# Fitting an antibody to acyl-coenzyme A thioesterase 13

How does an antibody cover greasy side chains without stranding the polar groups beside them? This site on acyl-coenzyme A thioesterase 13 posed that problem, with leucine and valine on its helices, a short strand nearby, and charged residues in the flanking loops. Every structure and binding outcome here came from computation, and none was measured.

Here was the target: MVRKVTLVSAAPGKVICEMKVEEQHTNKTGTLHGGMTATLVDVISSLALLCTERGTSGVSVDMNITYISPVKMGEDILITAHVLKEGRSISFASVDLTNKATGKLIAQGRHTKHMGNRPSEGNVKKSNNERPE

And here was the starting antibody Fv: VH: DVQLQESGPSLVKPSQTLSLTCSVTGDSSILPFLSWIRKFPGNRLEYMGYVFYFDFTNYNPSLKSRISITRDTSKNQYYLDLNSVTTEDTATYYCANFLGRYWGQGTLVTVSA VL: DIVLTQSPATLSVTPGNSVSLSCRASQSIESSLHWYQQKSHESPRLLIKFSNERLSGIPSRFSGSGSGTDFTLSINSVETEDFGMYFCQQSLIGPPTFGGGTKLEIK

Structure prediction before any mutation:
Amino acid sequence: MVRKVTLVSAAPGKVICEMKVEEQHTNKTGTLHGGMTATLVDVISSLALLCTERGTSGVSVDMNITYISPVKMGEDILITAHVLKEGRSISFASVDLTNKATGKLIAQGRHTKHMGNRPSEGNVKKSNNERPE
Amino acid sequence: DVQLQESGPSLVKPSQTLSLTCSVTGDSSILPFLSWIRKFPGNRLEYMGYVFYFDFTNYNPSLKSRISITRDTSKNQYYLDLNSVTTEDTATYYCANFLGRYWGQGTLVTVSA
Amino acid sequence: DIVLTQSPATLSVTPGNSVSLSCRASQSIESSLHWYQQKSHESPRLLIKFSNERLSGIPSRFSGSGSGTDFTLSINSVETEDFGMYFCQQSLIGPPTFGGGTKLEIK
């Protein structure tokens, strides 16, 4: 079954997606599976990093997820990712899952990523984005 | 450092399924999302859709149930299947990363009887 | 779907002169507008992302501006290698969509 995620908006270091919770996303009680939540945090934070000036998604170092409220099959969720800091070699992102209809917080994630070698498109702007502080 | 290459048939008959492969080489760890885009005769571009890790997809509604974009992680390959083609699907097909920093060279697919 | 209207359809220019290309969106797309160049027999090349962010390796004679519905790509002192097609693309609403293109050709 194809997992449909719709891009709602993309801006430098910020991405919002939405997804309808369907059977393939749920546990046996019909609510969003915690593994799916973790996958959404991973994937959508990576998309936010692709929207930065650096434009790479890096590799995961650490991911922390707080599961707050359930969301049921048939409901829509918003997945909002922010790049909190783009450091020289480490970048930090946050992801909130909210119920689209109610605004209720479903889960909150944090994702720390190691930024590998930059793409081959040059490095003139690298010094502007790599402040150590 | 990342290179994309499309492969597949250059001629497909109406009503058949068009199937293309995008092979990714180089440091593909920085390419988590892949898009398919086509260019019709007359220079019109159409964004067909993209796939994320774990088979998350977004398809252009105009292609609705005809399109499937999938990935084989063991081969670092991405696939486009377009069902029930017509002559109006004749186009040059590209794979590209999200926000188009890397593009394949394109492959012309002609749909004719 | 968001319709992007590019004007003019064709722009003839003598090398050394400057030009501006327009892209207008059917509704606000904030700054989620990207510019591509495509020369004959080549793949598209991303020049500008998010309205005004020039990619590394793109000559400084290319610049972008605008937000909301009206966007401009400017090329100062056009060079012979700049001739070809230019497309805008939005990534804010629904499926990404492209404009119809502007052909930049030698006068």
């Amino acid at each position: 079954m194809v997992r449909k995620v719709t891009l709602v908006s993309a801006a430098p270091g910020k991405v919002i997606c939405e997804m309808k919770v369907e059977e393939q996303h749920t546990n046996k009680t019909g609510t969003l599976h915690g593994g799916m939540t973790a996958t959404l945090v991973d994937v959508i934070s990576s998309l936010a990093l692709l929207c930065t000036e650096r434009g790479t998604s890096g590799v995961s170092v650490d991911m922390n997820i707080t599961y707050i409220s359930p969301v049921k099959m048939g409901e829509d969720i918003l997945i909002t990712a922010h790049v909190l800091k783009e450091g020289r070699s480490i970048s930090f992102a946050s992801v909130d899952l909210t119920n689209k209809a109610t605004g209720k917080l479903i889960a909150q994630g944090r994702h720390t990523k190691h930024m590998g070698n930059r793409p081959s498109e040059g490095n003139v702007k690298k010094s502007n984005n790599e402040r150590p502080e | 450092d990342v290179q994309l290459q499309e492969s597949g048939p250059s001629l497909v008959k109406p009503s058949q399924t068009l199937s293309l492969t995008c092979s990714v080489t180089g440091d593909s760890s920085i390419l988590p999302f892949l898009s398919w885009i086509r260019k019709f005769p007359g220079n019109r571009l159409e964004y067909m859709g993209y796939v994320f890790y774990f088979d998350f997809t977004n398809y252009n509604p105009s292609l609705k149930s005809r399109i499937s974009i999938t990935r084989d992680t063991s081969k670092n390959q991405y696939y486009l299947d377009l069902n029930s083609v017509t002559t109006e699907d004749t186009a040059t097909y590209y794979c590209a990363n999200f926000l188009g920093r890397y593009w394949g060279q394109g492959t012309l697919v002609t749909v004719s009887a | 779907d968001i319709v992007l209207t590019q004007s003019p359809a064709t722009l003839s220019v003598t090398p050394g002169n400057s030009v501006s290309l327009s892209c207008r969106a059917s509704q606000s797309i904030e700054s989620s507008l990207h510019w591509y160049q495509q020369k004959s027999h080549e793949s598209p090349r991303l020049l500008i992302k998010f309205s005004n962010e020039r990619l590394s390796g793109i000559p400084s004679r290319f610049s972008g501006s605008g937000s909301g519905t009206d966007f401009t790509l400017s090329i100062n002192s056009v060079e012979t290698e700049d001739f070809g097609m230019y497309f805008c693309q939005q990534s804010l609403i629904g499926p990404p969509t492209f404009g119809g293109g502007t052909k930049l050709e030698i006068k």

HC and LC denote its heavy and light chains, each numbered sequentially rather than by an antibody convention. A script chose the mutations, always applying them to the running best. Initially that was the starting design, which could not be placed reliably on the target.

## The binding loops of both chains

Round 1 put valine in place of HC Tyr50 in CDR-H2, phenylalanine in place of LC Ser32 in CDR-L1, and tryptophan in place of LC Phe50 in CDR-L2. The variant's predicted affinity, set against the running best, came out behind. One loop lost a ring while two gained bulk, but no single mutation could be blamed, and the binding geometry remained uncertain.

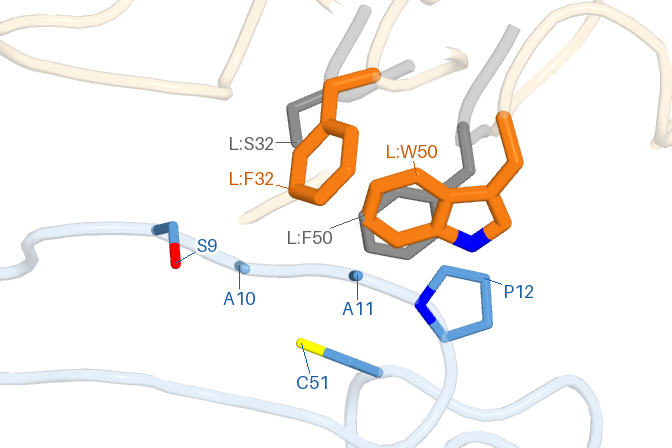
Tryptophan in place of LC Phe50 and phenylalanine in place of LC Ser32, with old side chains gray, new ones orange, and target Ser9 through Pro12 and Cys51 blue. Here and below, any dashes link polar atoms that lie close in one sampled model; some don't hold up in repeat predictions, and the text doesn't count them.

Round 2 tried arginine in place of HC Ile30, in CDR-H1. Relative to the running best, it was predicted to bind worse. A compact hydrocarbon became a long, charged side chain, though there were no dependable contacts to explain the cost.

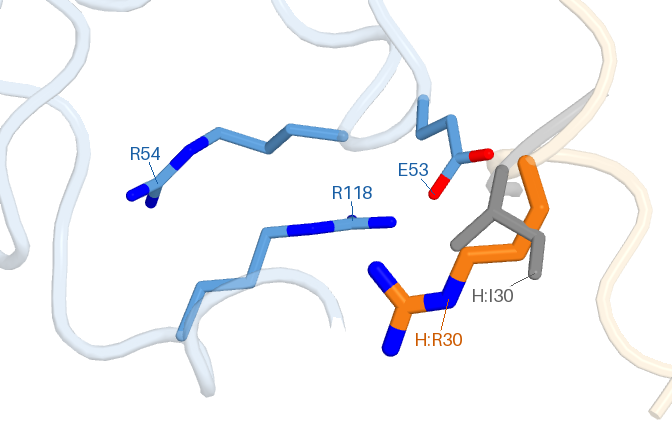
Arginine in place of HC Ile30, with target Glu53, Arg54 and Arg118, the old binder overlaid on the new pose.

Round 3 put valine in place of LC Ile93, in CDR-L3. This was expected to leave the antibody less able to bind. Valine kept the branching and gave up just one carbon; with neither design settled on the target, the reason stayed unclear.

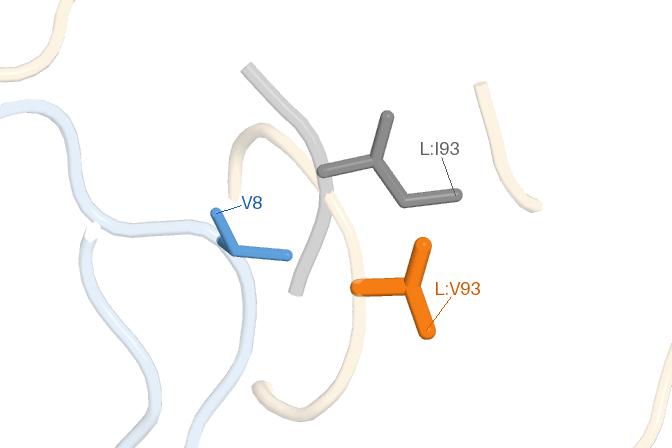
Valine in place of LC Ile93, with target Val8.

Round 4 brought leucine in place of HC Phe98, in CDR-H3. Its computed affinity fell behind that of the running best. Both residues were hydrophobic, so perhaps the ring's size or flatness mattered, although neither model was firm enough to show it.

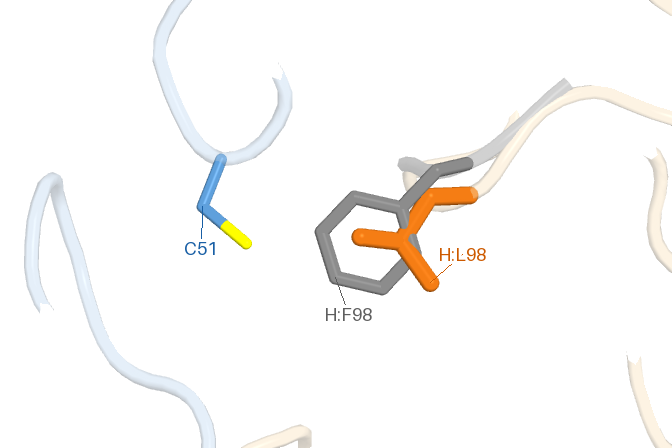
Leucine in place of HC Phe98, with target Cys51, the old binder overlaid on the new pose.

Round 5 tried arginine in place of HC Phe33, in CDR-H1. Compared with the running best, it was modelled as binding worse. Charge is costly to bury where a nonpolar ring might sit comfortably, but without a trustworthy placement that was only a guess.

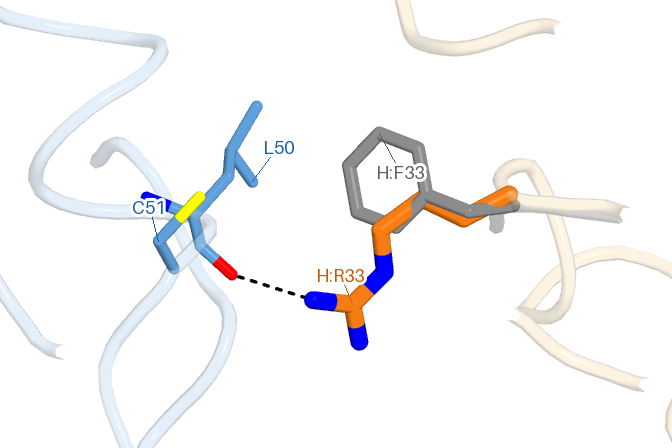
Arginine in place of HC Phe33, with target Leu50 and Cys51, the old binder overlaid on the new pose.

Round 6 put tyrosine in place of LC Leu55, in CDR-L2. The prediction left the antibody less able to hold its target. The side chain became larger and acquired a hydroxyl, and the uncertain models offered no explanation.

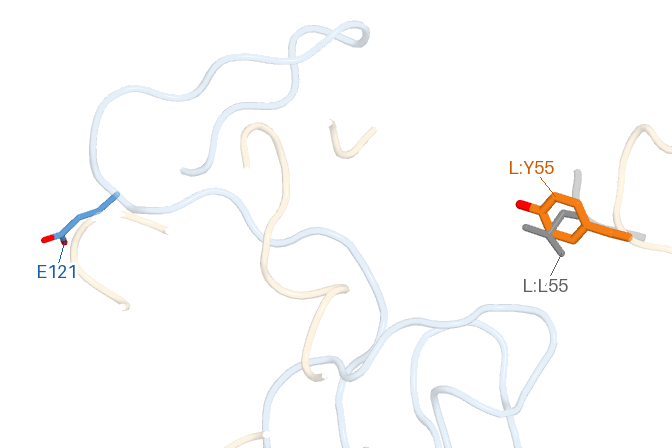
Tyrosine in place of LC Leu55, with target Glu121.

Round 7 introduced histidine in place of HC Arg101, in CDR-H3. In predicted affinity, it trailed the running best. Histidine, shorter and mostly neutral, surrendered reach and charge, though neither residue could be assigned a target partner.

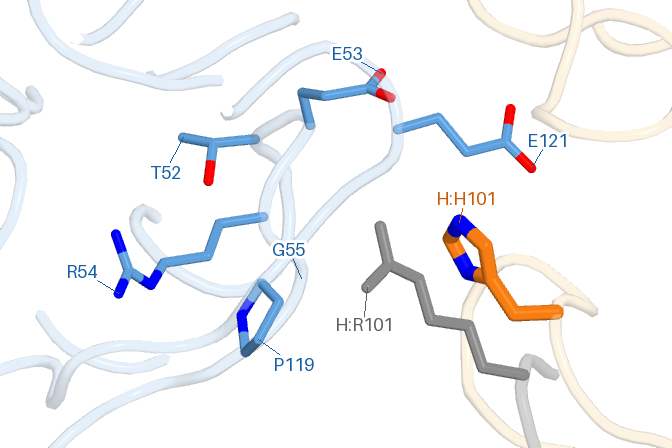
Histidine in place of HC Arg101, with target Thr52 through Gly55, Pro119 and Glu121.

Round 8 tried arginine in place of LC Gly94, in CDR-L3. Relative to the running best, weaker binding was expected. Bulk, charge or reduced backbone freedom might have been responsible; the complex was too poorly defined to say.

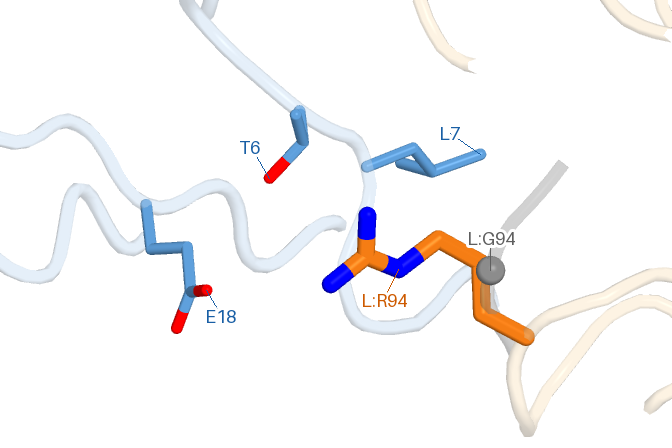
Arginine in place of LC Gly94, with target Thr6, Leu7 and Glu18.

Round 9 combined phenylalanine in place of HC Ile30, in CDR-H1, with isoleucine in place of HC Phe56 and glutamine in place of HC Asn58, both in CDR-H2. Together they were predicted to make the antibody less able to bind. Adding one ring, removing another and lengthening an amide could not be judged separately, and no reliable contacts emerged. The starting design remained the running best.

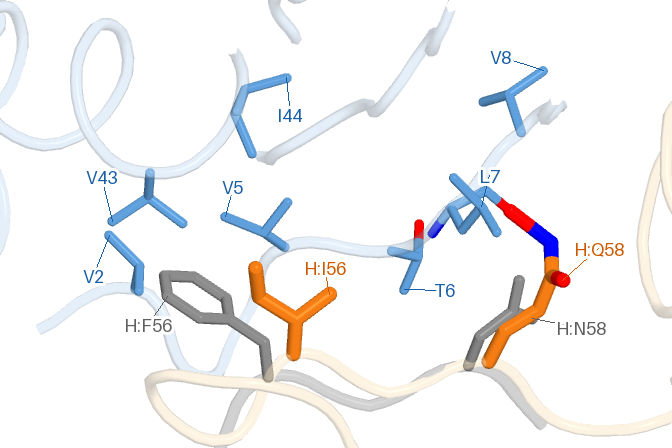
Isoleucine in place of HC Phe56 and glutamine in place of HC Asn58, with target residues including Val5 through Val8 and Val43, the old binder overlaid on the new pose.

## The framework beside CDR-L2

Round 10 put threonine in place of LC Lys49, a framework residue. Its modelled affinity came out even with the running best. The short, neutral threonine made no consistent contact with the target, and the lysine's role was unknown in the unsettled starting model. The mutation was not kept.

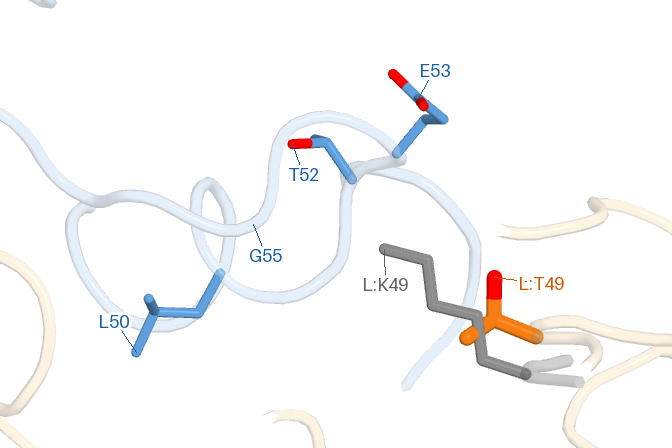
Threonine in place of LC Lys49, with target Leu50, Thr52, Glu53 and Gly55.

## CDR-H2 and the target's N-terminal stretch

Round 11 tried glycine in place of HC Phe54, in CDR-H2. Relative to the running best, it was predicted to bind better. Where the parent had no dependable placement, the glycine's backbone now formed a hydrogen bond to target Arg3. Removing the ring may have relieved crowding, or glycine's flexibility may have let the loop turn toward the target. This became the running best.

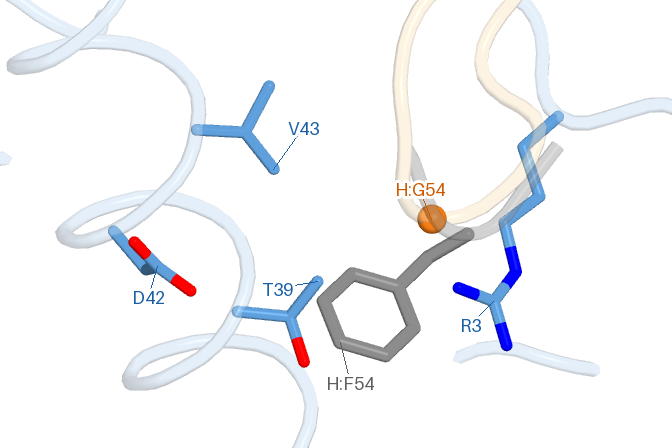
Glycine in place of HC Phe54, with target Arg3, Thr39, Asp42 and Val43.

Round 12 put histidine in place of HC Tyr50, in the same loop. This was expected to leave the antibody about as able to bind. Tyrosine had only grazed target Leu7, and the smaller histidine had no persistent partner. Apparently little depended on that contact. Tyrosine stayed.

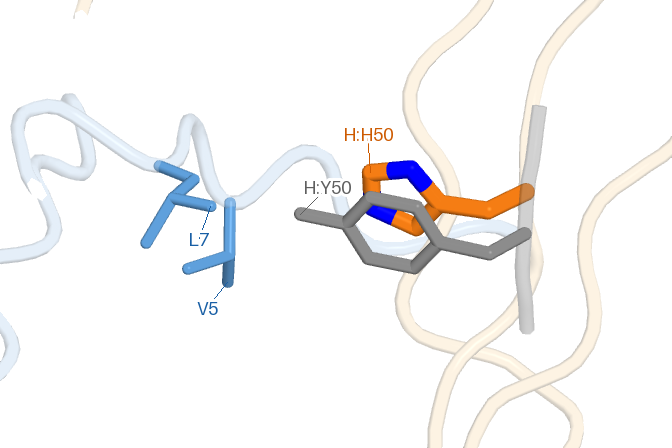
Histidine in place of HC Tyr50, with target Val5 and Leu7.

## Around the target's helix

Round 13 introduced tryptophan in place of LC Glu53, in CDR-L2. Its predicted affinity came out ahead of the running best. Glutamate had merely brushed target Pro12, whereas tryptophan rested against target Pro12, Thr52 and Glu53. A broad aromatic face suits proline, and removing a negative charge near the target's glutamate may also have helped.

Elsewhere, HC Asn58 gained a hydrogen bond to the backbone of target Val5, and LC Lys49 settled against target Glu53, while HC Tyr53 lost its hydrogen bond to target Ser46. The tryptophan was carried forward.

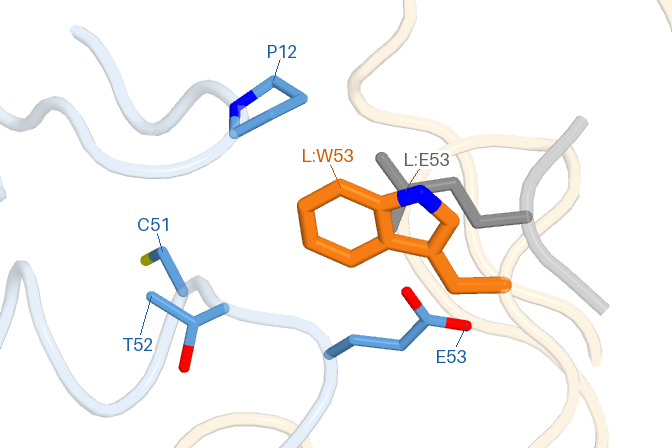
Tryptophan in place of LC Glu53, with target Pro12, Cys51, Thr52 and Glu53.

Round 14 tried tyrosine in place of HC Phe33, in CDR-H1. Compared with the running best, it was computed to bind about the same. Phenylalanine had lain against target Ser46, Leu47 and Leu50; tyrosine kept only Leu47. The contacts did not explain the tie, but alongside arginine's result in round 5, it suggested that an aromatic ring suited this largely nonpolar patch. Phenylalanine stayed.

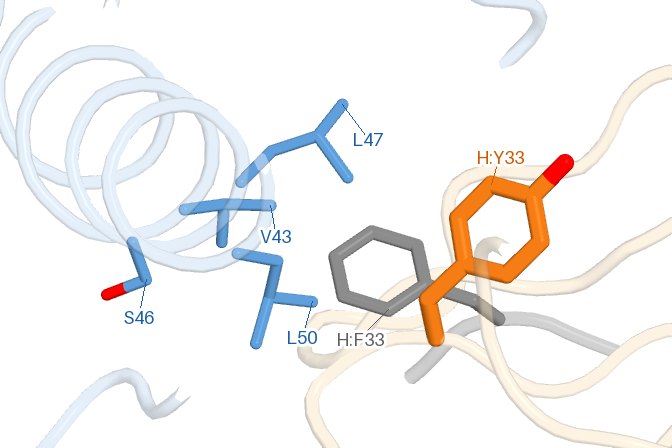
Tyrosine in place of HC Phe33, with target Val43, Ser46, Leu47 and Leu50.

## Along the target's strand

Round 15 combined serine in place of HC Asn58, in CDR-H2, with alanine in place of LC Leu92 and threonine in place of LC Gly94, both in CDR-L3. The combination was predicted to leave the antibody far better able to bind.

HC Ser58 kept asparagine's hydrogen bond to the backbone of target Val5, added another to that of Leu7, and nestled against Val5 and Thr6. LC Leu92 had leaned on target Ser9, whereas alanine only skimmed Val8, Ser9 and Ala10. LC Gly94 had lacked a regular partner, but threonine met target Thr6 and Val8, making a backbone-to-backbone hydrogen bond with the latter. HC Tyr53 also gained a hydrogen bond to the backbone of target Asp42.

Small side chains plausibly let both loops approach the strand closely enough to satisfy its backbone. No mutation was tested alone, so the credit belonged to the set, and all three were kept.

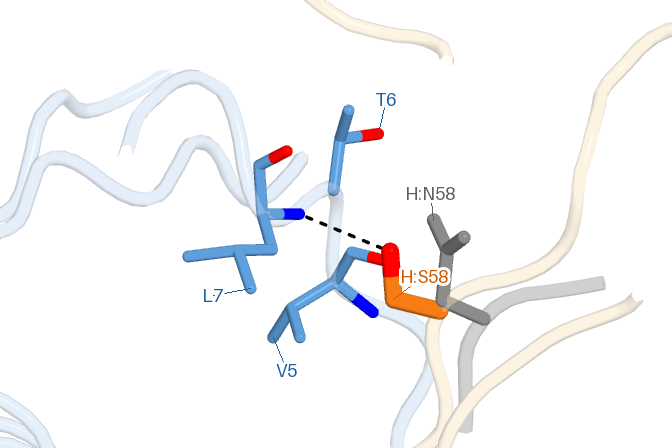
Serine in place of HC Asn58, with target Val5, Thr6 and Leu7.

Round 16 put arginine in place of LC Phe50, in CDR-L2. Its predicted affinity came out far behind the running best. Phenylalanine had covered target Ala10, Ala11, Pro12 and Cys51; with arginine, the antibody could no longer be positioned reliably. That nonpolar patch probably offered little compensation for burying a charge. Phenylalanine was retained.

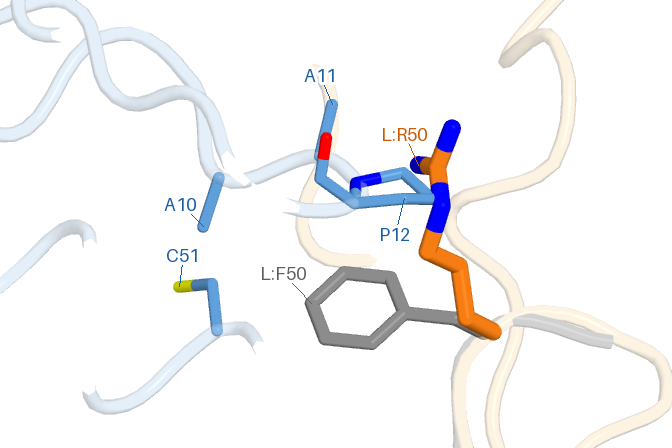
Arginine in place of LC Phe50, with target Ala10, Ala11, Pro12 and Cys51, the variant overlaid on the earlier design's pose.

## The whole interface

The overall best came from round 15, carrying HC Gly54 and Ser58 with LC Trp53, Ala92 and Thr94. Its interface was modelled confidently, and its predicted binding was far better than at the start.

Its sequence was: VH: DVQLQESGPSLVKPSQTLSLTCSVTGDSSILPFLSWIRKFPGNRLEYMGYVFYGDFTSYNPSLKSRISITRDTSKNQYYLDLNSVTTEDTATYYCANFLGRYWGQGTLVTVSA VL: DIVLTQSPATLSVTPGNSVSLSCRASQSIESSLHWYQQKSHESPRLLIKFSNWRLSGIPSRFSGSGSGTDFTLSINSVETEDFGMYFCQQSAITPPTFGGGTKLEIK

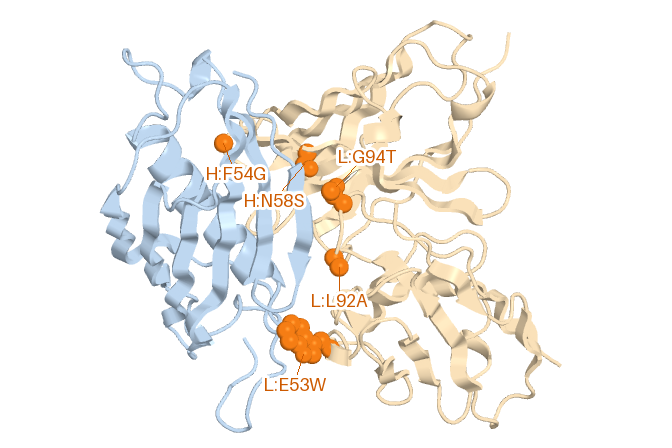
The final complex, with the target pale blue, the antibody pale orange, and side chains that differ from the start as orange spheres.

So what did this target want? The predictions favored aromatic rings over its nonpolar surfaces. HC Phe33, Phe52, Phe56 and Phe98 together covered the helical face, including target Val43, Leu47 and Leu50. LC Phe50 and Trp53 gathered around target Pro12.

They also favored hydrogen bonds to the target's backbone, largely from small residues. HC Thr57 and Ser58, with LC Ser32, Ser91 and Thr94, followed the target from Arg3 to Ala10, while HC Gly54 offered its own backbone to target Arg3. HC Tyr53 and LC Lys49 added bonds at target Asp42 and around target Glu53, respectively.

The predictions disfavored arginine at HC positions 30 and 33 and LC positions 50 and 94, leucine at HC 98, and glutamate at LC 53. Nor was a ring welcome everywhere, since glycine outdid phenylalanine at HC 54. The favored pattern was broad rings on the greasy patches and small residues where the backbones needed to meet.